Varying a minibinder against the alkyl hydroperoxide reductase AhpD

The surface that this binder covered on AhpD, an alkyl hydroperoxide reductase from Burkholderiales, was mostly helical, with aliphatic and aromatic side chains lying among lysines and acidic residues. The structures and binding effects described here may be reasonable, but all were computed rather than measured.

Target sequence: MQARLDFYKASPEALKALIALEVAVGKLGLDPKLVDLVKLRASQINGCAYCIDLHTADLRKAGETDRRLATLGVWHETPFFTEREQAALAWTEALTEVAQTRAPDAAYAALAAQFTEAEQVNLTMAINTINSWNRLSIGFRKTLTA

Starting binder, 73 residues: GLRAEGRAVLADPNYPYADPEVRIFIRELLRMSRDPNDPDSEGDEPGDNTPEEKARSRGLLEDLLEMLRELRQ

Predicted starting complex, target first:
């Protein structure tokens, strides 16, 4: 696979804006490990190989286990994720595929049970941000190298 | 200097607020602002970036590092 363009070079000012959002979301106080799980799950759903590789490596550096990583795509069938993590993952799935799911009441109820109103918005912004990165990487075919 | 600070962020896996995406952007800004006369640059091939592109990348690197410094306050 060959990249369509280097978006860092083509429009670095646009990337500065996305990075500013990334940094702002990071300041909002959500657990970084939770945000990393959200980033990986969204990347799996969108099929962003570059993003999956990146966030898998980052989670491993933070001490994430092979069992949790290998089963993240089917988290709902495992006992490996906390109720708060499950709520965040369900919301990530709902919003990453929002055109199909329309953010159903069950996913929102789970979210509201585990996250304050501010945290709900903060998590949603984290989901939006990773989806934006996924779109850039997929759309312009950002490549992995050995 | 500015480039050394960027490299220091990349070398510290626990640098505050330097998520993987931020680190990638720092790495790309260092690459795009590479100066053939800089000992850390791969100057044996012609650079792909114009002086204007290099200067813009240096400015963006400074902005990003300042943003990270402010967040640590």
């Amino acid at each position: 696979m060959q990249a369509r363009l280097d978006f860092y070079k083509a429009s670095p000012e646009a990337l500065k804006a996305l990075i500013a959002l990334e940094v702002a979301v990071g300041k909002l106080g959500l657990d970084p490990k939770l945000v990393d799980l959200v980033k990986l799950r969204a990347s799996q759903i969108n099929g962003c190989a570059y993003c999956i590789d990146l966030h898998t490596a980052d989670l491993r550096k933070a001490g994430e286990t092979d069992r949790r990583l290998a089963t993240l795509g089917v988290w709902h069938e495992t006992p490996f994720f906390t109720e708060r993590e499950q709520a965040a993952l369900a919301w990530t799935e709902a919003l990453t595929e929002v055109a199909q799911t329309r953010a159903p009441d069950a996913a929102y109820a789970a979210l509201a049970a585990q996250f304050t109103e501010a945290e709900q918005v903060n998590l949603t912004m984290a989901i939006n941000t990773i989806n934006s990165w996924n779109r850039l990487s997929i759309g312009f075919r950002k490549t992995l190298t050995a | 200097g500015l480039r050394a600070e960027g490299r220091a962020v990349l070398a510290d896996p626990n640098y505050p607020y330097a998520d993987p995406e931020v680190r990638i952007f720092i790495r790309e800004l260092l690459r795009m602002s590479r100066d053939p006369n800089d000992p850390d640059s791969e100057g044996d091939e012609p650079g792909d970036n114009t002086p204007e592109e290099k200067a813009r990348s240096r400015g963006l690197l400074e902005d990003l590092l300042e943003m990270l410094r402010e967040l640590r306050q």

From the binder's second helix, Pro20, Glu21, Ile24 and Phe25 covered a patch that included the target's Tyr8, Ile19, Leu54 and Trp133. From its third helix, Leu60, Asp63, Met67 and Leu71 followed the target from Pro12 to Lys27. Each step mutated the reference, meaning the best design so far, and was judged against it.

The first step changed glutamate 21 to methionine and leucine 60 to tryptophan, giving a poorer predicted binder. Glu21 had formed a salt bridge with the target's Lys39 and a hydrogen bond with its His55, while Leu60 had rested against target residues Pro12 and Lys16. The variant could not be placed reliably on the target, so its contacts were unknown, and neither mutation could be blamed alone. The starting design remained the reference.

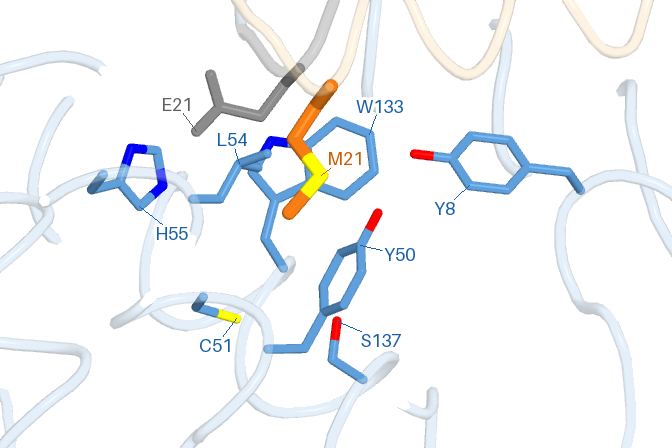
Glutamate 21 to methionine, with the old side chain in gray, the new one in orange and target residues, including Leu54, His55 and Trp133, in blue. The close-ups each come from a single predicted structure, whose polar contacts are dashed; only those that persist from model to model count as bonds in the text.

Mutating leucine 71 to alanine made the modelled interaction much stronger. Near the end of the third helix, the leucine had touched the target's Val23 and Lys27, whereas the alanine reached only Lys27. Elsewhere, binder Val22 met target Ile19, and binder Glu21 stopped packing against the like-charged target Glu22. A smaller side chain may have let the helices settle more comfortably, although the local contacts hardly explained so large a gain. This variant became the reference.

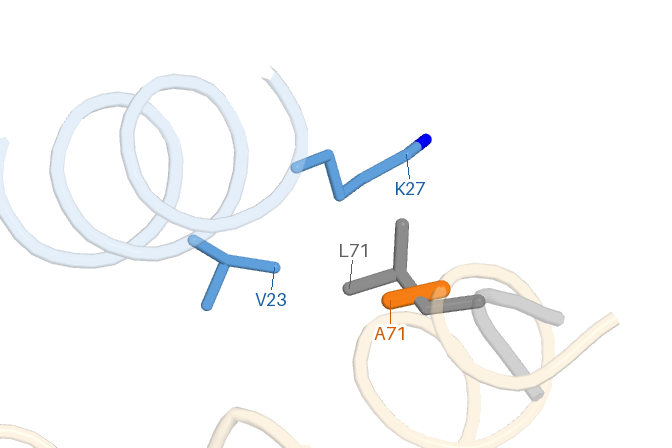
Leucine 71 to alanine, beside the target's Val23 and Lys27.

In the loop before the second helix, changing aspartate 19 to threonine was predicted to stabilize the complex. The aspartate had paired with the target's Lys39, but it had also held a negative charge close to the target's Glu22. Threonine gave up the salt bridge and instead packed against Glu22 and hydrogen-bonded to it, and binder Glu21 regained its contact with that residue. Replacing a repulsion with a neutral hydrogen bond was probably worth more than the lost ion pair. Thr19 was carried forward.

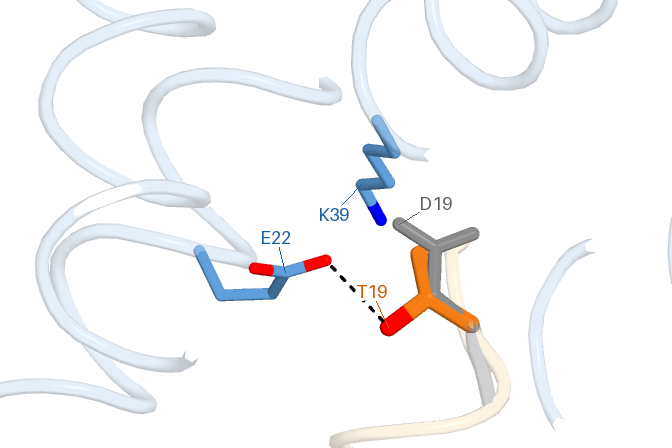
Aspartate 19 to threonine, with the target's Glu22 and Lys39.

The next step, serine 57 to phenylalanine in the third helix, left predicted binding about the same. The serine had no lasting contact with the target, while the ring lay against the target's Lys9 and Pro12. Binder Phe25 also reached that proline, and binder Arg56 formed a salt bridge with target Glu13. The added contacts brought no clear benefit, and Ser57 was retained.

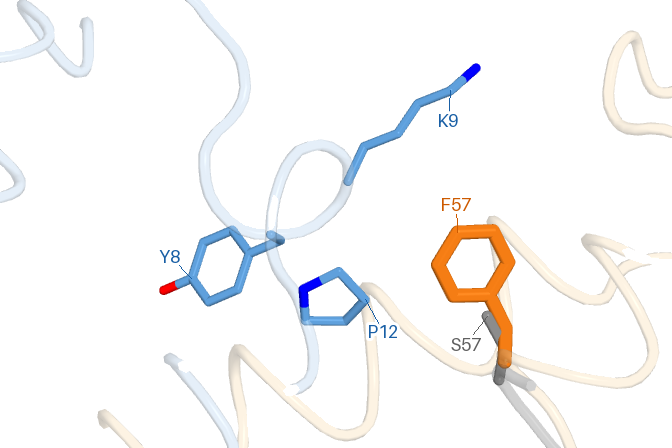
Serine 57 to phenylalanine, near the target's Tyr8, Lys9 and Pro12.

A variant combining phenylalanine 25 to serine with leucine 64 to valine outperformed the reference in silico. The phenylalanine had spread across the target's Tyr8, Leu15, Lys16 and Ile19. Serine kept contact with Tyr8 and Ile19 and added a hydrogen bond to the tyrosine. On the third helix, Val64 sat against Ile19, which the leucine had only grazed.

The surrounding contacts shifted too. Binder Glu28 gained a salt bridge to target Lys142, and binder Glu21 and Glu53 packed against target Lys39 and Lys9, respectively. Meanwhile, binder Val22 left target Ile19, and binder Ile24 left target Tyr8 and Tyr50. The two smaller residues may have allowed the binder to seat differently, but their contributions could not be separated. Both entered the reference.

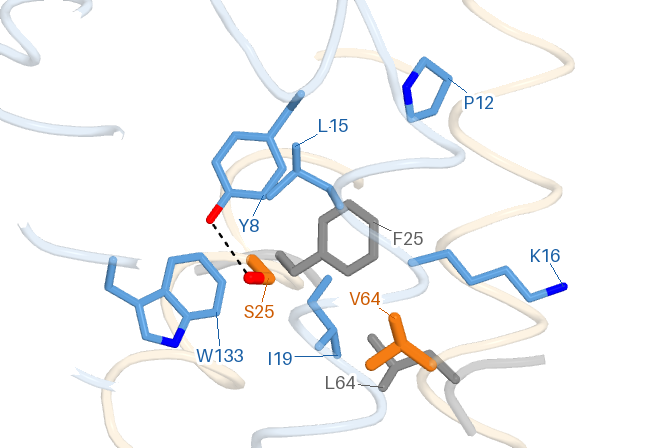
Phenylalanine 25 to serine and leucine 64 to valine, with target residues including Tyr8, Leu15, Lys16 and Ile19.

Changing isoleucine 24 to arginine made little difference to the modelled interaction. The isoleucine had touched the target's Leu54, whereas the longer arginine lay against its Tyr50 and hydrogen-bonded to its Ser137. The new contacts apparently just compensated for the old one, and the reference stayed as it was.

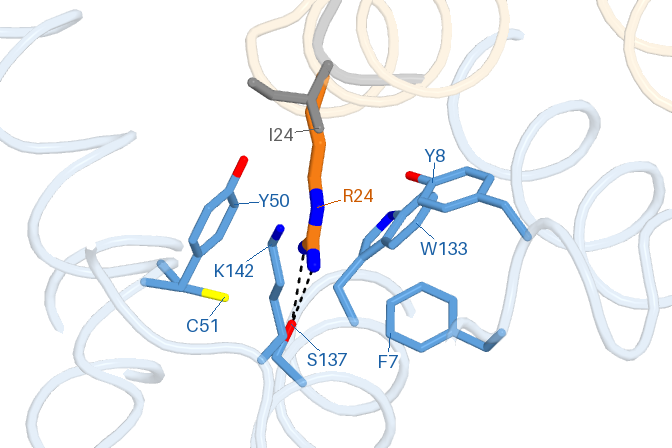
Isoleucine 24 to arginine, among target residues including Tyr50, Trp133 and Ser137.

The mutation of serine 25 to methionine gave a comparable predicted binder. Methionine covered the target's Tyr8, Leu15, Lys16 and Ile19, as phenylalanine once had, and the earlier contacts of binder Val22 and Ile24 returned. The losses included the hydrogen bond to Tyr8 and the salt bridge from binder Glu28 to target Lys142. The site thus seemed to accept either a small polar residue or a flexible hydrophobic one, a further reason not to credit the earlier gain to serine alone. Ser25 was kept.

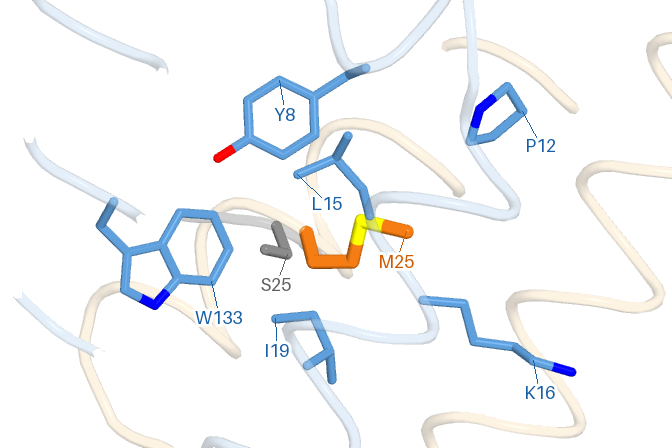
Serine 25 to methionine, with target residues including Tyr8, Leu15, Lys16 and Ile19.

In the third helix, methionine 67 to phenylalanine performed on a par with the reference in silico. Methionine had covered a nonpolar patch formed by the target's Ile19, Ala20 and Val23. The ring covered the same patch and extended to target Lys16. Either large hydrophobic side chain appeared to serve, and Met67 stayed.

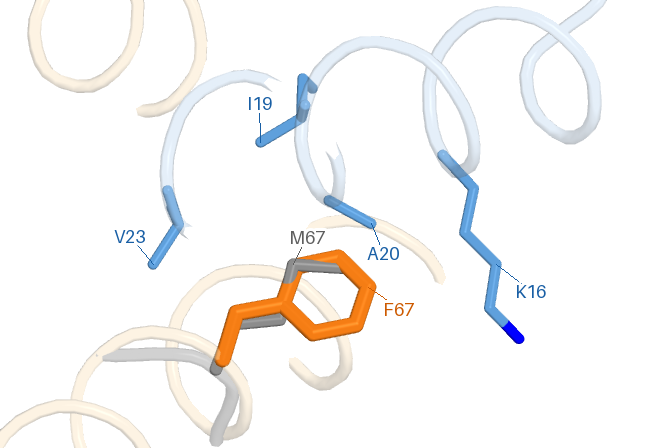
Methionine 67 to phenylalanine, beside the target's Lys16, Ile19, Ala20 and Val23.

Pairing isoleucine 24 to valine with leucine 68 to glutamate produced a much poorer predicted binder. Valine kept the contact with the target's Leu54 and added its Tyr50, while binder residue 68 only brushed target Val23 in either form. Binder Tyr17 lost target Gly26, and binder Met67 gained target Lys16. These modest shifts did not explain the size of the loss. A charge in place of Leu68 might have disturbed the binder's own packing, but that mutation was never tested alone. Both were discarded.

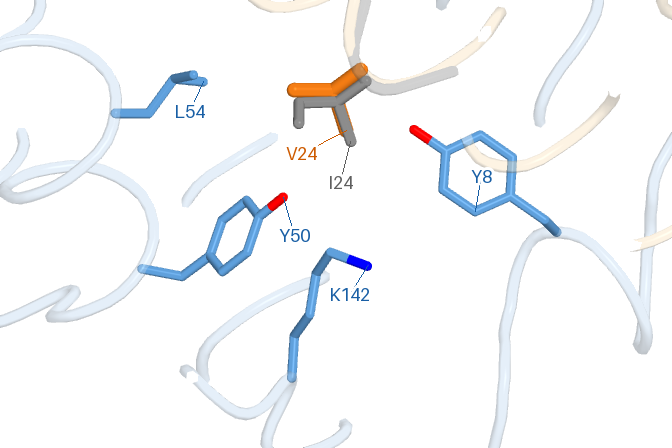
Isoleucine 24 to valine, with the target's Tyr8, Tyr50, Leu54 and Lys142.

A charge reversal in the second helix, glutamate 28 to lysine, left the predicted stability of the complex essentially unchanged. The glutamate had paired with the target's Lys142 while lying near its like-charged Asp6. Lysine paired with Asp6 instead and still touched target Tyr8, but binder Arg31 lost its own bridge to Asp6. This looked like an even exchange of charged partners, and Glu28 remained.

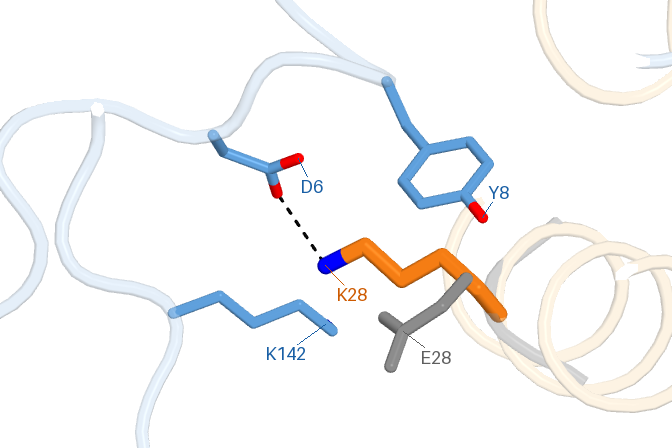
Glutamate 28 to lysine, with the target's Asp6, Tyr8 and Lys142.

With the mutation of glutamate 53 to tyrosine, in the third helix, the modelled interaction got weaker. The glutamate had both packed against the target's Lys9 and formed a salt bridge with it, and tyrosine preserved only the packing. On this step's evidence alone, either the missing charge or the bulky ring could have been responsible. The mutation was dropped.

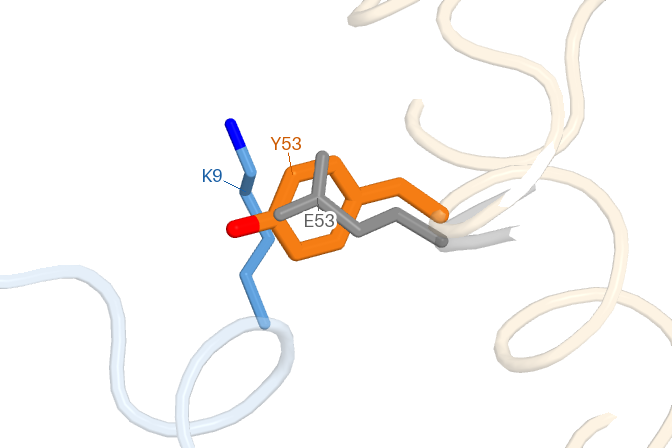
Glutamate 53 to tyrosine, next to the target's Lys9.

Together, glutamate 28 to phenylalanine and glutamate 53 to histidine were predicted to destabilize the complex. Phe28 still lay against target Tyr8, and His53 against target Lys9, but the salt bridges to the target's Lys142 and Lys9 were gone. Rings may have suited this charged region less well than flexible polar chains, though the cost could not be assigned to either position. Neither mutation was kept.

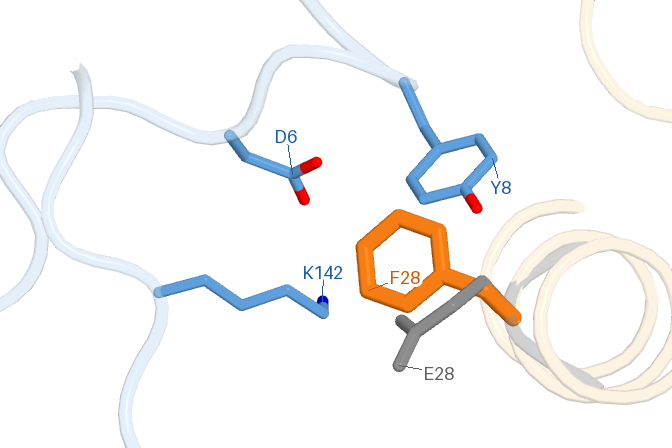
Glutamate 28 to phenylalanine, with the target's Asp6, Tyr8 and Lys142.

Changing glutamate 53 to glutamine yielded a design that roughly matched the reference in silico. Like tyrosine, glutamine touched the target's Lys9 without a salt bridge. In addition, binder Ile24 reached target Tyr50, and binder Met67 reached target Lys16. Since the charge could be removed without evident cost, the tyrosine result more likely reflected size or shape. The reference kept Glu53.

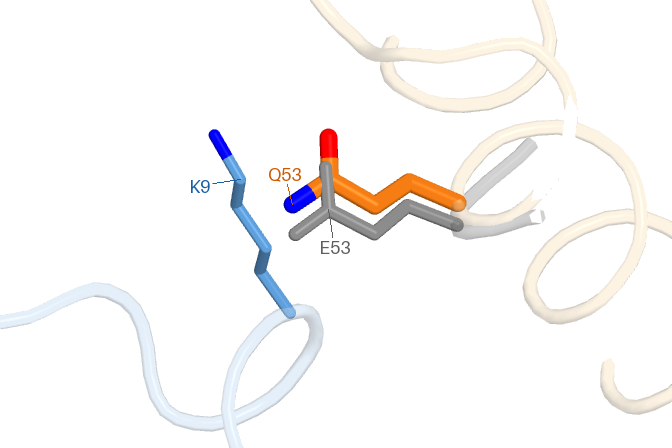
Glutamate 53 to glutamine, next to the target's Lys9.

A loop mutation, aspartate 48 to glycine, had no appreciable effect on predicted binding. Both residues made only glancing contact with the target's Lys9, suggesting that this position contributed little to the interface. Asp48 stayed in place.

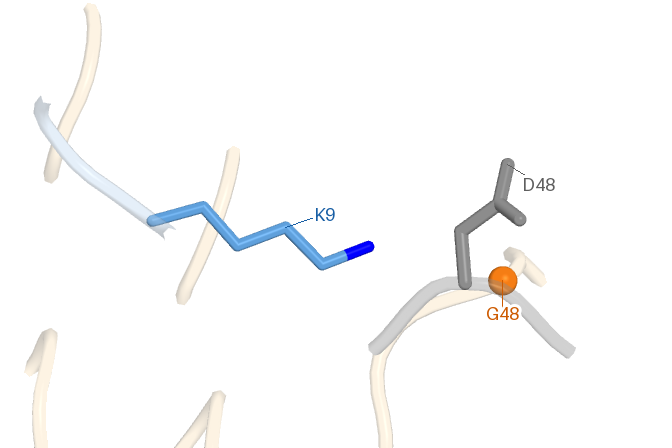
Aspartate 48 to glycine, near the target's Lys9.

After the mutation of glutamate 21 to tryptophan, the modelled interaction was about as strong as before. Tryptophan lost the salt bridge to the target's Lys39 but removed the like charge beside its Glu22. It kept a hydrogen bond to target His55 and contact with Glu22 and Trp133, and it also reached the target's Tyr50, Cys51, Leu54 and Ile130. The site evidently had room for a large ring, with gains and losses that seemed to cancel. The mutation was not adopted.

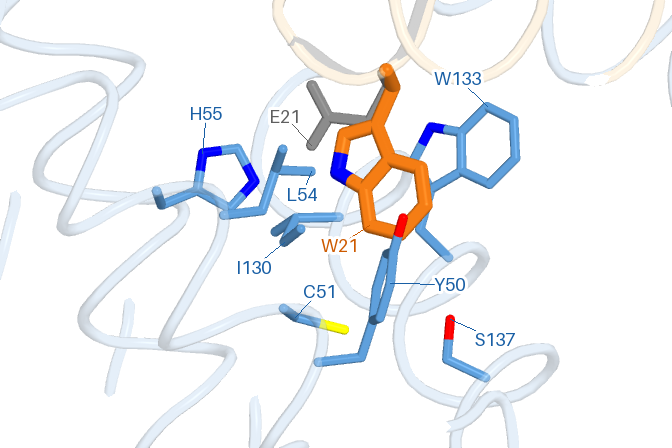
Glutamate 21 to tryptophan, among target residues including Tyr50, Leu54, His55, Ile130 and Trp133.

A variant carrying proline 20 to methionine and leucine 60 to glutamine underperformed in silico. Methionine touched the same target residues as proline, namely Leu54, His55 and Asp58. Glutamine kept the leucine's contacts with target Pro12 and Lys16 and added a hydrogen bond to target Glu13. Binder Ile24 gained target Tyr50, while binder Glu53 no longer packed against target Lys9. The contacts offered no clear cause, although proline's rigidity near the start of a helix or leucine's nonpolar surface may have mattered. The reference was unchanged.

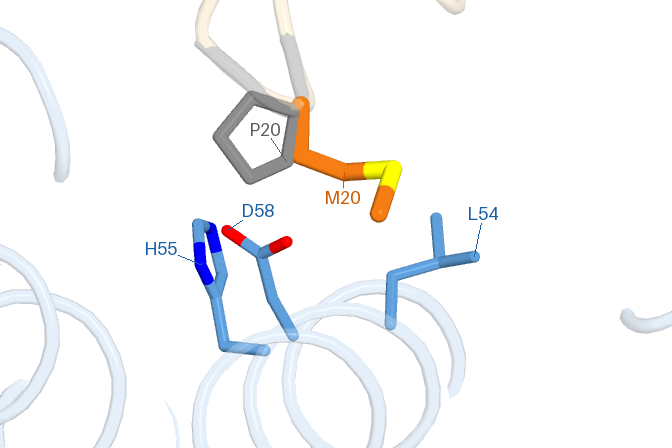
Proline 20 to methionine, with the target's Leu54, His55 and Asp58.

Mutating methionine 67 to serine gave a poorer predicted binder. The short, polar side chain still touched the target's Val23 but no longer reached its Ile19 or Ala20. Because phenylalanine had been tolerated here, the likely requirement was enough hydrophobic bulk to span the patch. Met67 was retained.

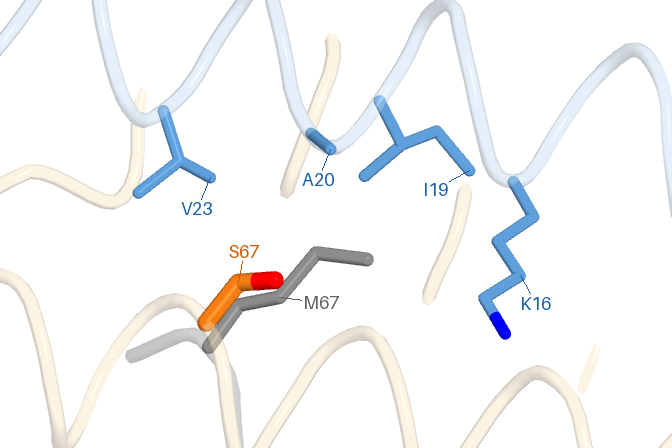
Methionine 67 to serine, beside the target's Lys16, Ile19, Ala20 and Val23.

Changing glutamate 21 to histidine was predicted to leave the complex about equally stable. Histidine lay against the target's Leu54, His55 and Trp133, without the glutamate's salt bridge or hydrogen bond and without its negative charge near target Glu22. Binder Val22, Ile24 and Met67 gained contacts with target Glu22, Tyr50 and Lys16, respectively. As with tryptophan, the acidic group appeared replaceable, but there was no gain to carry forward.

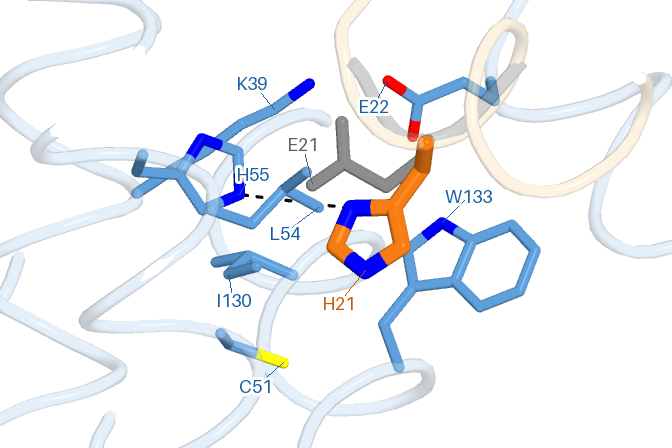
Glutamate 21 to histidine, with target residues including Glu22, Lys39, Leu54, His55 and Trp133.

The best design overall therefore carried leucine 71 to alanine, aspartate 19 to threonine, phenylalanine 25 to serine and leucine 64 to valine. It was a much better predicted binder than the starting design, and its interface was modelled with confidence.

Final binder: GLRAEGRAVLADPNYPYATPEVRISIRELLRMSRDPNDPDSEGDEPGDNTPEEKARSRGLLEDVLEMLREARQ

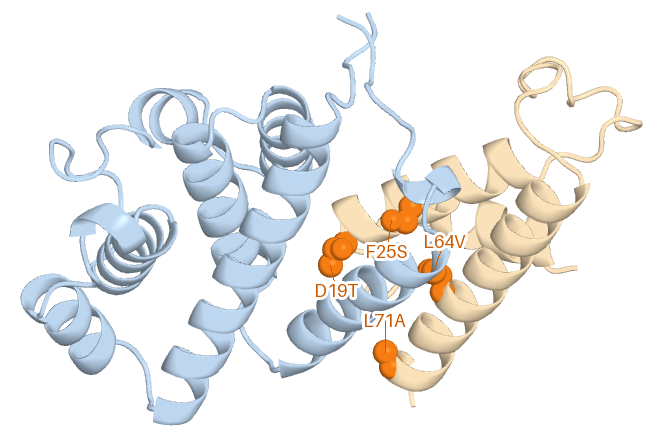
The whole final complex, with the target in pale blue, the binder in pale orange and the side chains that differ from the start as orange spheres.

Along the binder's third helix, the predictions favored nonpolar side chains sized to their sites: a large one, methionine or phenylalanine, at position 67 over the target's Ile19, Ala20 and Val23, but alanine rather than leucine at 71 beside its Lys27. In the loop, they favored a neutral hydrogen-bonding residue at 19 over an acid facing the target's Glu22. Binder Ser25 and Val64 were favored as a pair around target Tyr8 and Ile19, with methionine an equal alternative at 25. Binder Pro20 on target Leu54, and binder Leu60 on target Pro12 and Lys16, seemed worth preserving, as did the binder's Leu68, although each was replaced only in double mutants.

The predictions were more permissive about individual salt bridges. Binder position 21, by the target's His55 and Trp133, accepted glutamate, tryptophan or histidine, and position 28 accepted either charge. Position 53, by the target's Lys9, accepted glutamate or glutamine. The models argued against an aromatic ring at 53, a small polar residue at 67, and the assumption that more contacts would by themselves mean stronger predicted binding.